Interviewer: The target is a bacterial HEPN domain-containing protein: MKESLQSLIDKASRSLKAAERLLEERDFDFSASRSYYAMFYMAEALLFSKGLSFSKHSAVISAFYEYFVKPGIFPKELHQAFHHAFEQRQEGEYGFTRPFPEEEAQALLQKAKEFVEELKAHLVKGF

The starting nanobody, numbered sequentially along its chain, is: EVQLVESGGGLVQAGGSLRLSCVASGIIDSSDVLAWYRQPPGNERDWVATITVRRTDYADSVKGRFTVSRDNAKNTLYLQMNSLEPEDTATYYCWDLDLAIWGQGTLVTVSS

Predicted complex (target, then binder):
């Protein structure tokens, strides 16, 4: 049980490091993807700590809102950042017709760092 | 390979102050969430304080009396404890969330 939780936290942390390296290498679409996965794995870790897991990405995003944002544990801005990152991952236009913008990749990474930090700070209170 | 070592504990009179240190040994990639916990004699371990890159958080019982800080150049986490009370008597531990490791602890005894 603890091993599965720590594995998700580790994946979130490793995803942030990968996103940063990819941004430095100017691989903006892959950096944005890793930023999203950092938030996703961290949200999964938080939900897992409450005994919850989901098979769909959209269900994880919705459950994060329902269990942690709606009750006031986290501000709406964290869910908005998470949902925005999810939408950017699904935008087909960036892959083939339009390069992913550097400024957007930078903003997503910063939001992912803040998101992961906030959720980790919450989790650590229960250890 | 990586170890956390707490120090600075001891005996202090109520109303007094202590500063605890937690030094990380070895090579670490980064630690962005560090925490202090305490275990009073015969009781469960309780969260005390957290420090991240952008914030600090405190348990209600220590707010205004304890301050957590870090010195990244020294790989050191600090806990400044002021206005100590007998109920602060405990073994204090540091925790690194990303490494999932505990230190061995440092005993703080507050006498009335």
């Amino acid at each position: 049980m603890k091993e599965s939780l720590q594995s998700l936290i580790d994946k979130a942390s490793r995803s942030l490091k990968a996103a940063e390296r990819l941004l430095e290498e100017r691989d903006f679409d892959f950096s944005a993807s890793r930023s999203y996965y950092a938030m996703f794995y961290m949200a999964e870790a938080l939900l897992f700590s409450k005994g919850l897991s989901f098979s769909k990405h959209s269900a994880v995003i919705s459950a994060f809102y329902e269990y942690f944002v709606k009750p006031g544990i986290f501000p709406k801005e964290l869910h908005q950042a998470f949902h925005h990152a999810f939408e950017q991952r699904q935008e087909g236009e960036y892959g083939f017709t339009r390069p992913f913008p550097e400024e957007e990749a930078q903003a997503l990474l910063q939001k992912a760092k803040e998101f992961v930090e906030e959720l980790k700070a919450h989790l650590v209170k229960g250890f | 390979e990586v170890q956390l070592v707490e120090s600075g504990g001891g005996l202090v009179q109520a109303g007094g102050s202590l500063r605890l240190s937690c030094v990380a040994s070895g090579i670490i990639d980064s630690s962005d969430v560090l925490a202090w916990y305490r275990q009073p004699p015969g009781n469960e371990r309780d969260w005390v304080a957290t420090i991240t890159v952008r914030r600090t958080d405190y348990a209600d019982s220590v707010k205004g009396r304890f301050t957590v800080s870090r010195d990244n150049a020294k790989n050191t986490l600090y806990l400044q404890m002021n206005s100590l009370e007998p109920e602060d008597t405990a073994t204090y531990y540091c925790w690194d969330l990303d490494l999932a490791i505990w230190g061995q602890g440092t005993l703080v005894t507050v006498s009335s």

Designer: All structures and binding outcomes here are computed predictions, not measurements.

Interviewer: The binder's D32, in CDR1, forms a salt bridge with target K120, while its T52, in CDR2, hydrogen-bonds to and rests against target E117. Is D32G with T52N likely to strengthen binding?

Designer: No, it probably weakens it greatly. No reliable binding arrangement emerges, so the starting sequence remains the working design. Losing the charge or reshaping the contact with E117 could be responsible, but the mutations' effects can't be separated.

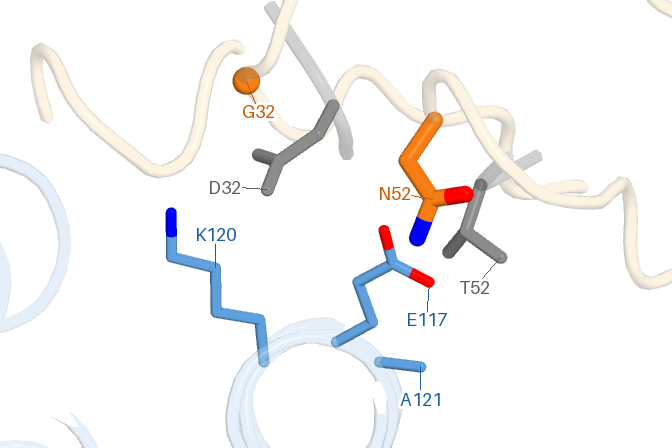
T52N and D32G near target E117, K120 and A121, with old side chains gray, new ones orange and target residues blue. Each close-up shows one of several predicted models, with close polar atoms joined by dashes; some don't hold up in repeat predictions, and the text doesn't count them.

Interviewer: The binder's A35, in CDR1, just grazes target V124. Tell me plainly whether A35N helps or harms binding.

Designer: Neither, really, in the prediction, and it isn't kept. N35 sits more fully against V124. Binder D57 gains a salt bridge with target K125, while binder R54 loses its backbone hydrogen bond to target E117, so the changes may cancel.

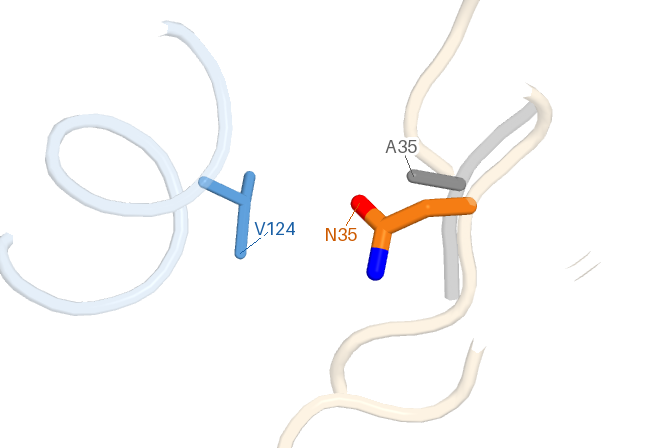
A35N beside target V124.

Interviewer: Back to the threonine that hydrogen-bonds to target E117. Would T52K hurt how this binder sticks?

Designer: Yes, it's predicted to hurt badly. The mutant has no dependable placement on the target, so T52 stays. Lysine might seem a natural partner for glutamate, but it is probably too long for a spot that suits a compact hydroxyl-bearing residue.

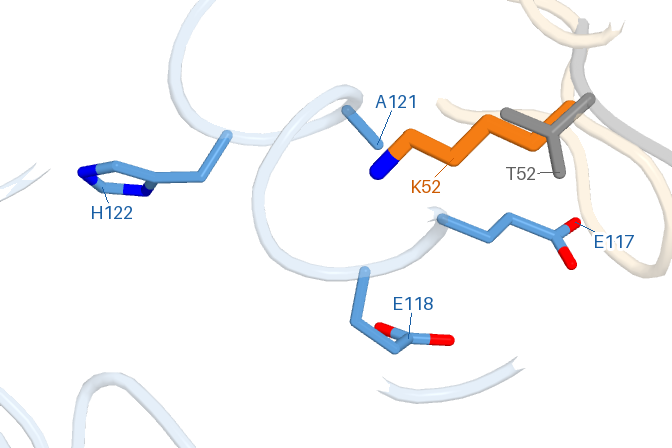
T52K laid onto the earlier design's pose, with target E117, E118, A121 and H122.

Interviewer: The binder's T50, in CDR2, lies against target V124. What does T50V do to the strength of the complex?

Designer: It's predicted to strengthen it, and this becomes the working design. V50 still touches V124, and swapping a hydroxyl for a methyl plausibly suits that nonpolar neighbor without adding bulk. Elsewhere, binder D57 gains a salt bridge with target K125, and binder D29 loses its bridge with target K17.

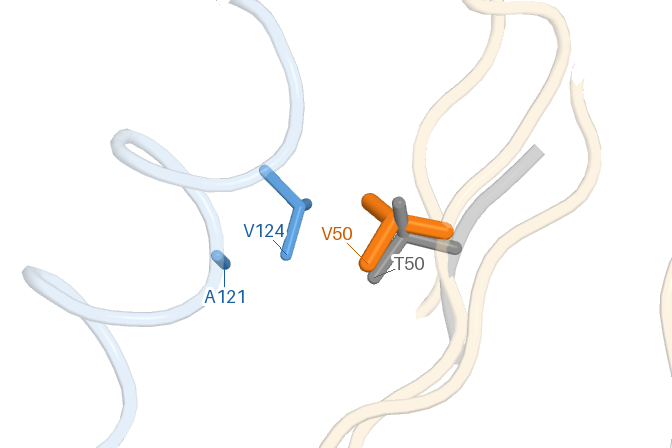
T50V with target A121 and V124.

Interviewer: The binder's L34, in CDR1, has no consistent contact with the target. Is L34M likely to strengthen binding?

Designer: No, it's probably neutral, and L34 stays. Methionine doesn't engage the target either, which may be why this exchange of similar nonpolar residues matters so little.

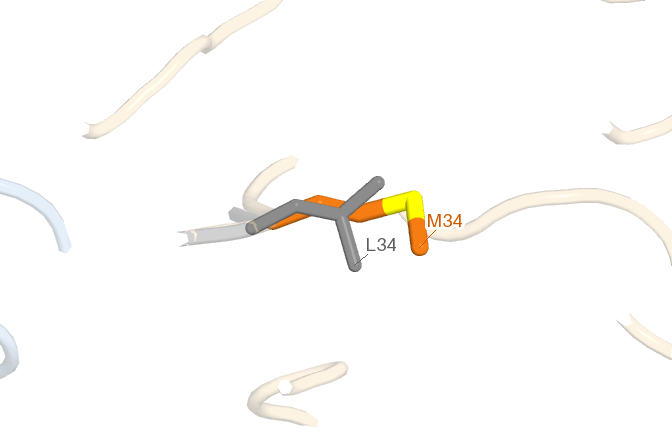
L34M, with no target residue close enough to be drawn.

Interviewer: In the binder's CDR2, R54 touches target E114 and holds target E117 through a salt bridge and a backbone hydrogen bond. Binder D57 lies against target K125 and pairs with its charge. Does R54L with D57F help or harm?

Designer: It's expected to harm binding severely, and the pair is dropped. The mutant yields no trustworthy complex. Putting nonpolar groups opposite charged target residues is a plausible cause, though neither mutation can be blamed individually.

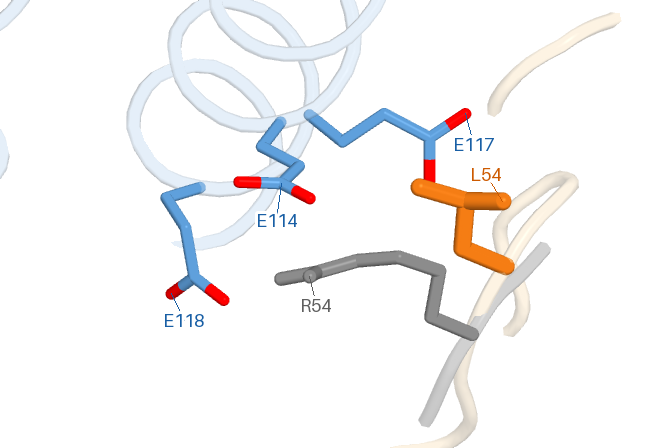
R54L near target E114, E117 and E118.

Interviewer: The binder's L97, in CDR3, nestles against target I9, K120, V124 and F127, with a backbone hydrogen bond to target Q6. Would L97A hurt?

Designer: Yes, it's predicted to hurt, so L97 stays. Of those partners, A97 keeps only K120, and binder R54 loses its backbone bond to target E117. Despite some new packing elsewhere, alanine seems too small to cover this largely hydrophobic patch.

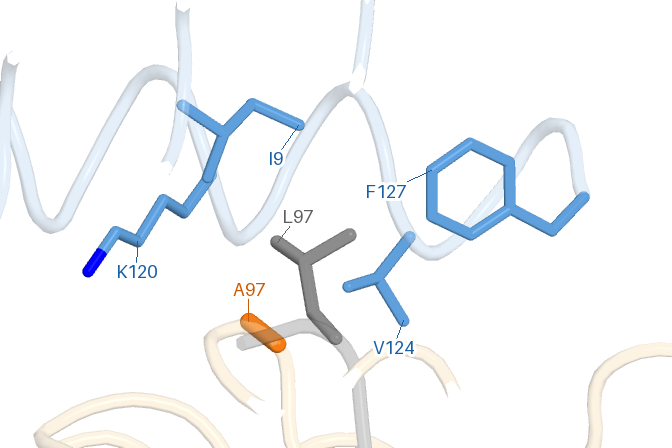
L97A with target I9, K120, V124 and F127.

Interviewer: Take that same leucine and the binder's nearby L99, which has no regular target partner. What does L97F with L99R do to the complex?

Designer: Nothing notable to its computed strength, and neither is kept. F97 touches target I9, K120, V124 and F127 and also reaches L123, but the backbone bond to target Q6 disappears. R99 finds no partner. The patch appears to accept another large nonpolar residue, at least in this pairing.

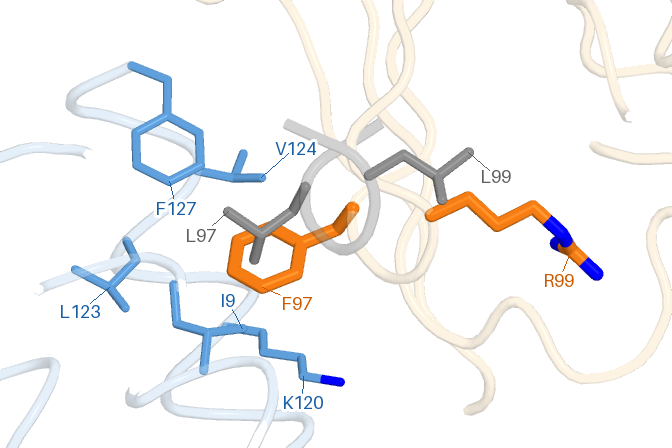
L97F and L99R with target I9, K120, L123, V124 and F127.

Interviewer: The binder's V33, in CDR1, rests on target K120. Is V33Y likely to strengthen binding?

Designer: No, it probably makes it much weaker, and V33 stays. There is no reliable bound arrangement to inspect, but the tyrosine ring may be too large for the space against the target helix.

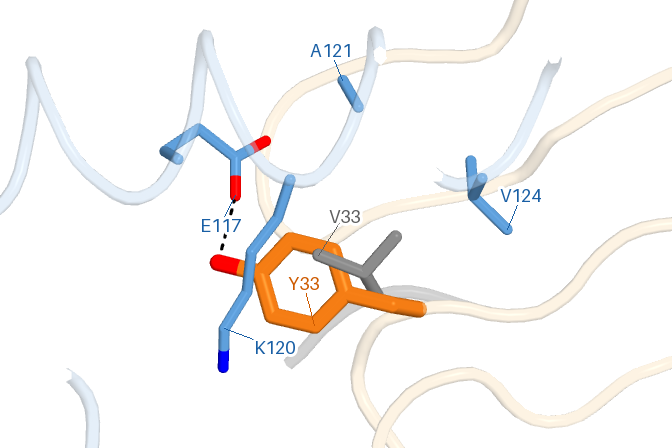
V33Y near target E117, K120, A121 and V124.

Interviewer: The binder's W95, in CDR3, leans on target F127. Tell me plainly whether W95Y helps or harms.

Designer: It helps greatly in the prediction, and joins T50V in the working design. Y95 still meets F127, while binder L97 loses contact with target I9 and binder D98 loses its hydrogen bond to target S13. A smaller aromatic ring may fit better, but the contacts don't explain the gain.

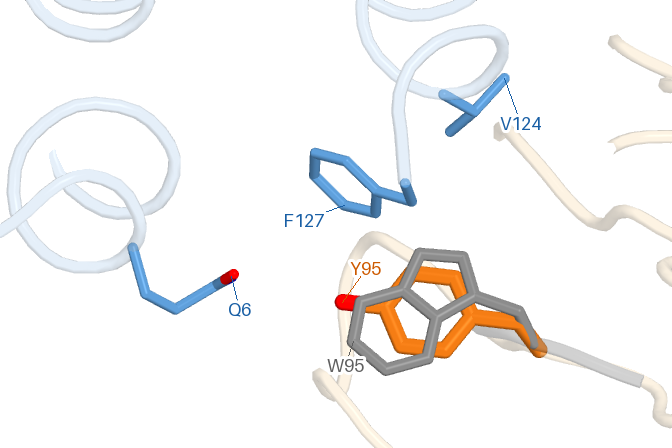
W95Y with target Q6, V124 and F127.

Interviewer: The binder's V53, in CDR2, hydrogen-bonds to target E117 through its backbone. Would V53R hurt binding?

Designer: No, likely no real effect, so V53 stays. R53 keeps the bond, as one might expect when the main chain supplies it. Among other shifts, binder D32 regains a salt bridge with target K120 but also approaches the like-charged E117, and binder R54 loses its backbone bond there.

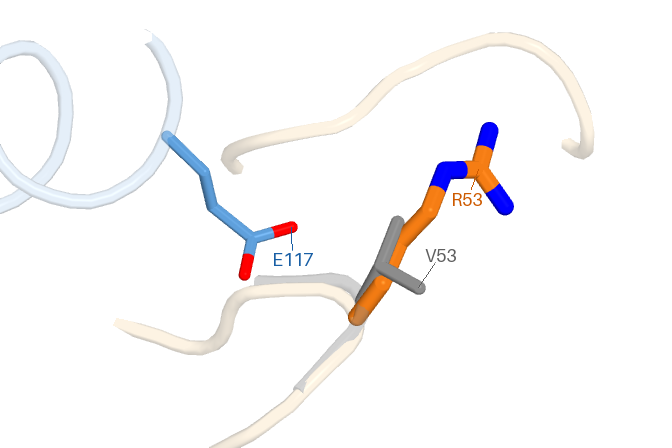
V53R beside target E117.

Interviewer: With Y95 in place, the binder's V33 touches target K120 and V124. What does V33Y do to the complex now?

Designer: It's predicted to weaken it sharply again, and is discarded. This time Y33 is modelled against target E117 and K120, without the V124 contact, and binder R54 gains a salt bridge with target E118. A large loss in both backgrounds suggests that the position has little room for a ring.

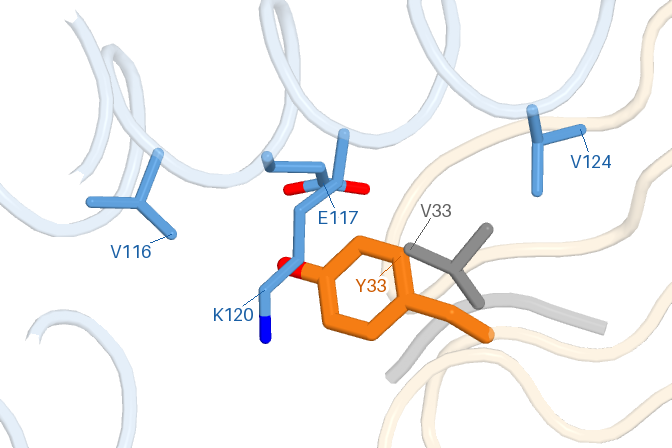
V33Y with target V116, E117, K120 and V124.

Interviewer: The binder's D98, in CDR3, forms a salt bridge with target K120. Is D98E likely to strengthen binding?

Designer: No, probably neutral, and D98 stays. E98 preserves the bridge, presumably because the flexible lysine can reach an acid of either length.

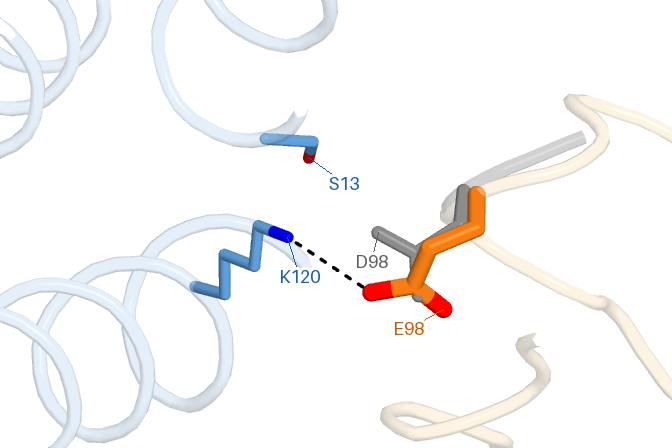
D98E with target S13 and K120.

Interviewer: The binder's R55, in CDR2, makes a salt bridge with target E118. Does R55G help or harm?

Designer: Neither, really, by the prediction, so it isn't adopted. Glycine gives up that bridge, while binder D29 pairs with target K17 again and binder D98 recovers its hydrogen bond to target S13. Those gains may compensate, or the bridge may be worth little.

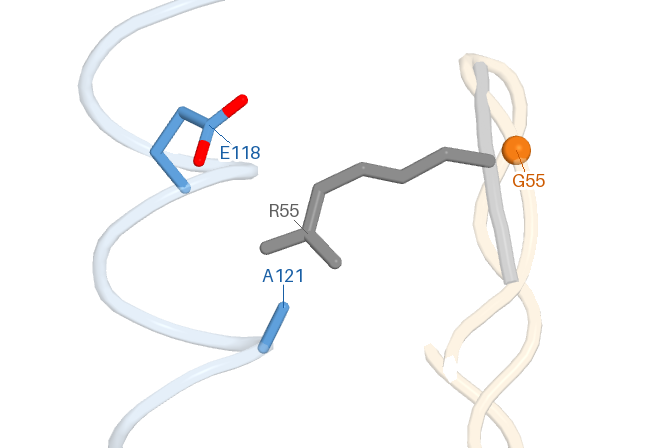
R55G near target E118 and A121.

Interviewer: Would replacing that same bridging arginine with threonine, R55T, hurt how the binder sticks?

Designer: No, likely no real effect, and the working design is unchanged. T55 has no lasting target contact, and nothing is gained elsewhere. That favors the idea that the bridge to target E118 contributes little.

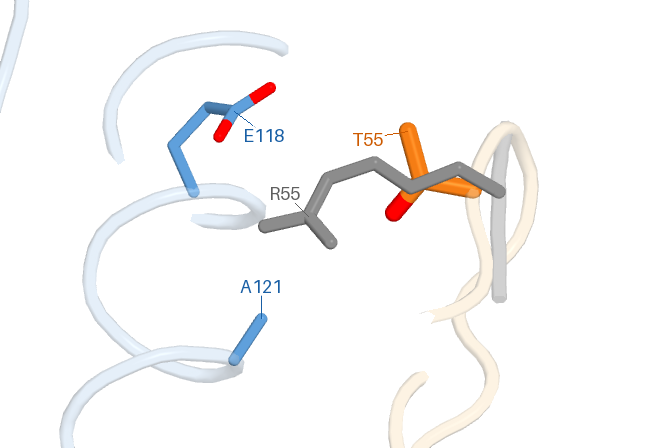
R55T near target E118 and A121.

Interviewer: In the working design, binder D32 has no stable target contact, while binder D57 forms a salt bridge with target K125. What does D32E with D57P do to the complex?

Designer: It's predicted to weaken it, so both aspartates stay. Neither new residue engages the target, though binder V50 picks up target A121. The lost bridge or proline's constraint on the backbone could explain it, but an effect of D32E can't be excluded.

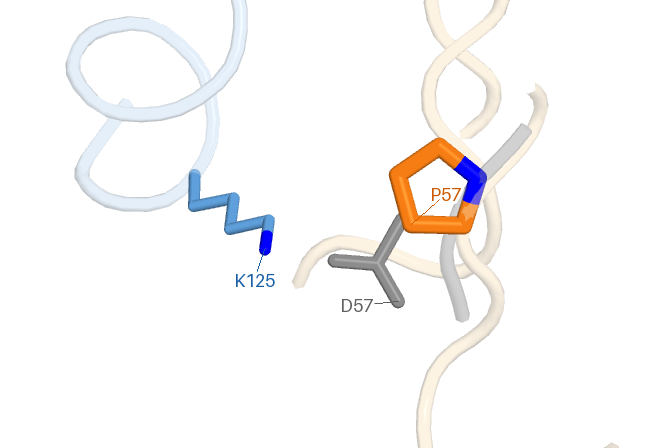
D57P beside target K125.

Interviewer: The binder's V53 and R54 both make backbone hydrogen bonds to target E117, and R54 adds packing and a salt bridge there. Is V53L with R54H likely to strengthen binding?

Designer: Yes, likely, and both enter the working design. The backbone bonds persist, and H54 lies against E117 with a further hydrogen bond in place of the salt bridge. A compact polar partner may suit that glutamate, but the credit belongs to the pair, since neither mutation appears alone.

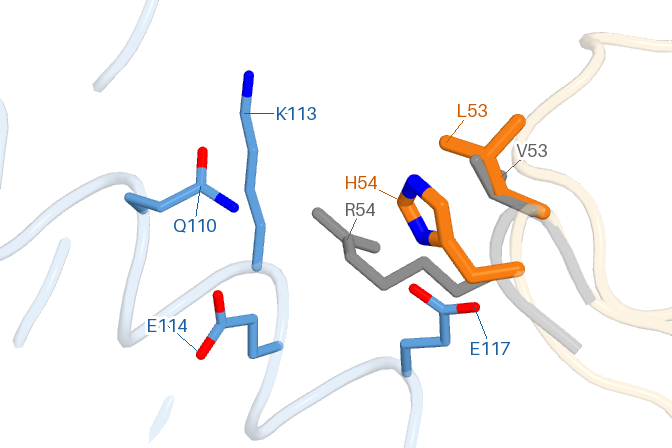
R54H and V53L with target Q110, K113, E114 and E117.

Interviewer: Which design comes out best overall?

Designer: The one carrying T50V, V53L, R54H and W95Y. It is predicted to bind far better than the start, with a confidently modelled interface.

Its sequence is: EVQLVESGGGLVQAGGSLRLSCVASGIIDSSDVLAWYRQPPGNERDWVAVITLHRTDYADSVKGRFTVSRDNAKNTLYLQMNSLEPEDTATYYCYDLDLAIWGQGTLVTVSS

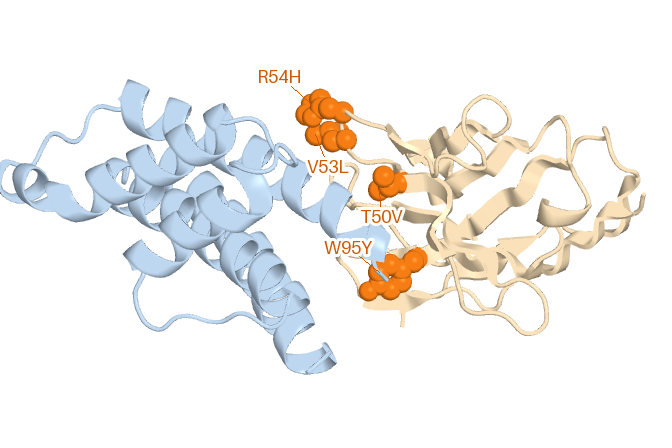
The whole final complex, with the target pale blue, the binder pale orange and side chains that differ from the start as orange spheres.

Interviewer: So what does this target want from a binder?

Designer: The predictions favor well-fitted, largely nonpolar cover for target V124 and F127. On the binder, that means valine over threonine at 50, tyrosine over tryptophan at 95, and a large hydrophobic residue such as leucine at 97. Framework Y37 also touches F127 and hydrogen-bonds to the backbone of V124, though no mutant tests it.

They also favor hydrogen bonds around target E117, supplied by binder T52, the backbone at 53 and 54, and a polar side chain such as histidine at 54. Binder acids at 57 and 98 complement target K125 and K120, respectively, and a compact valine at binder position 33 fits against K120. Binder positions 34 and 55 tolerate the substitutions tried, without benefit.

The predictions argue against tyrosine at 33, lysine at 52 and alanine at 97. Less certainly, because the evidence comes from paired mutations, they also discourage replacing the polar side chains at 54 and 57 with nonpolar ones.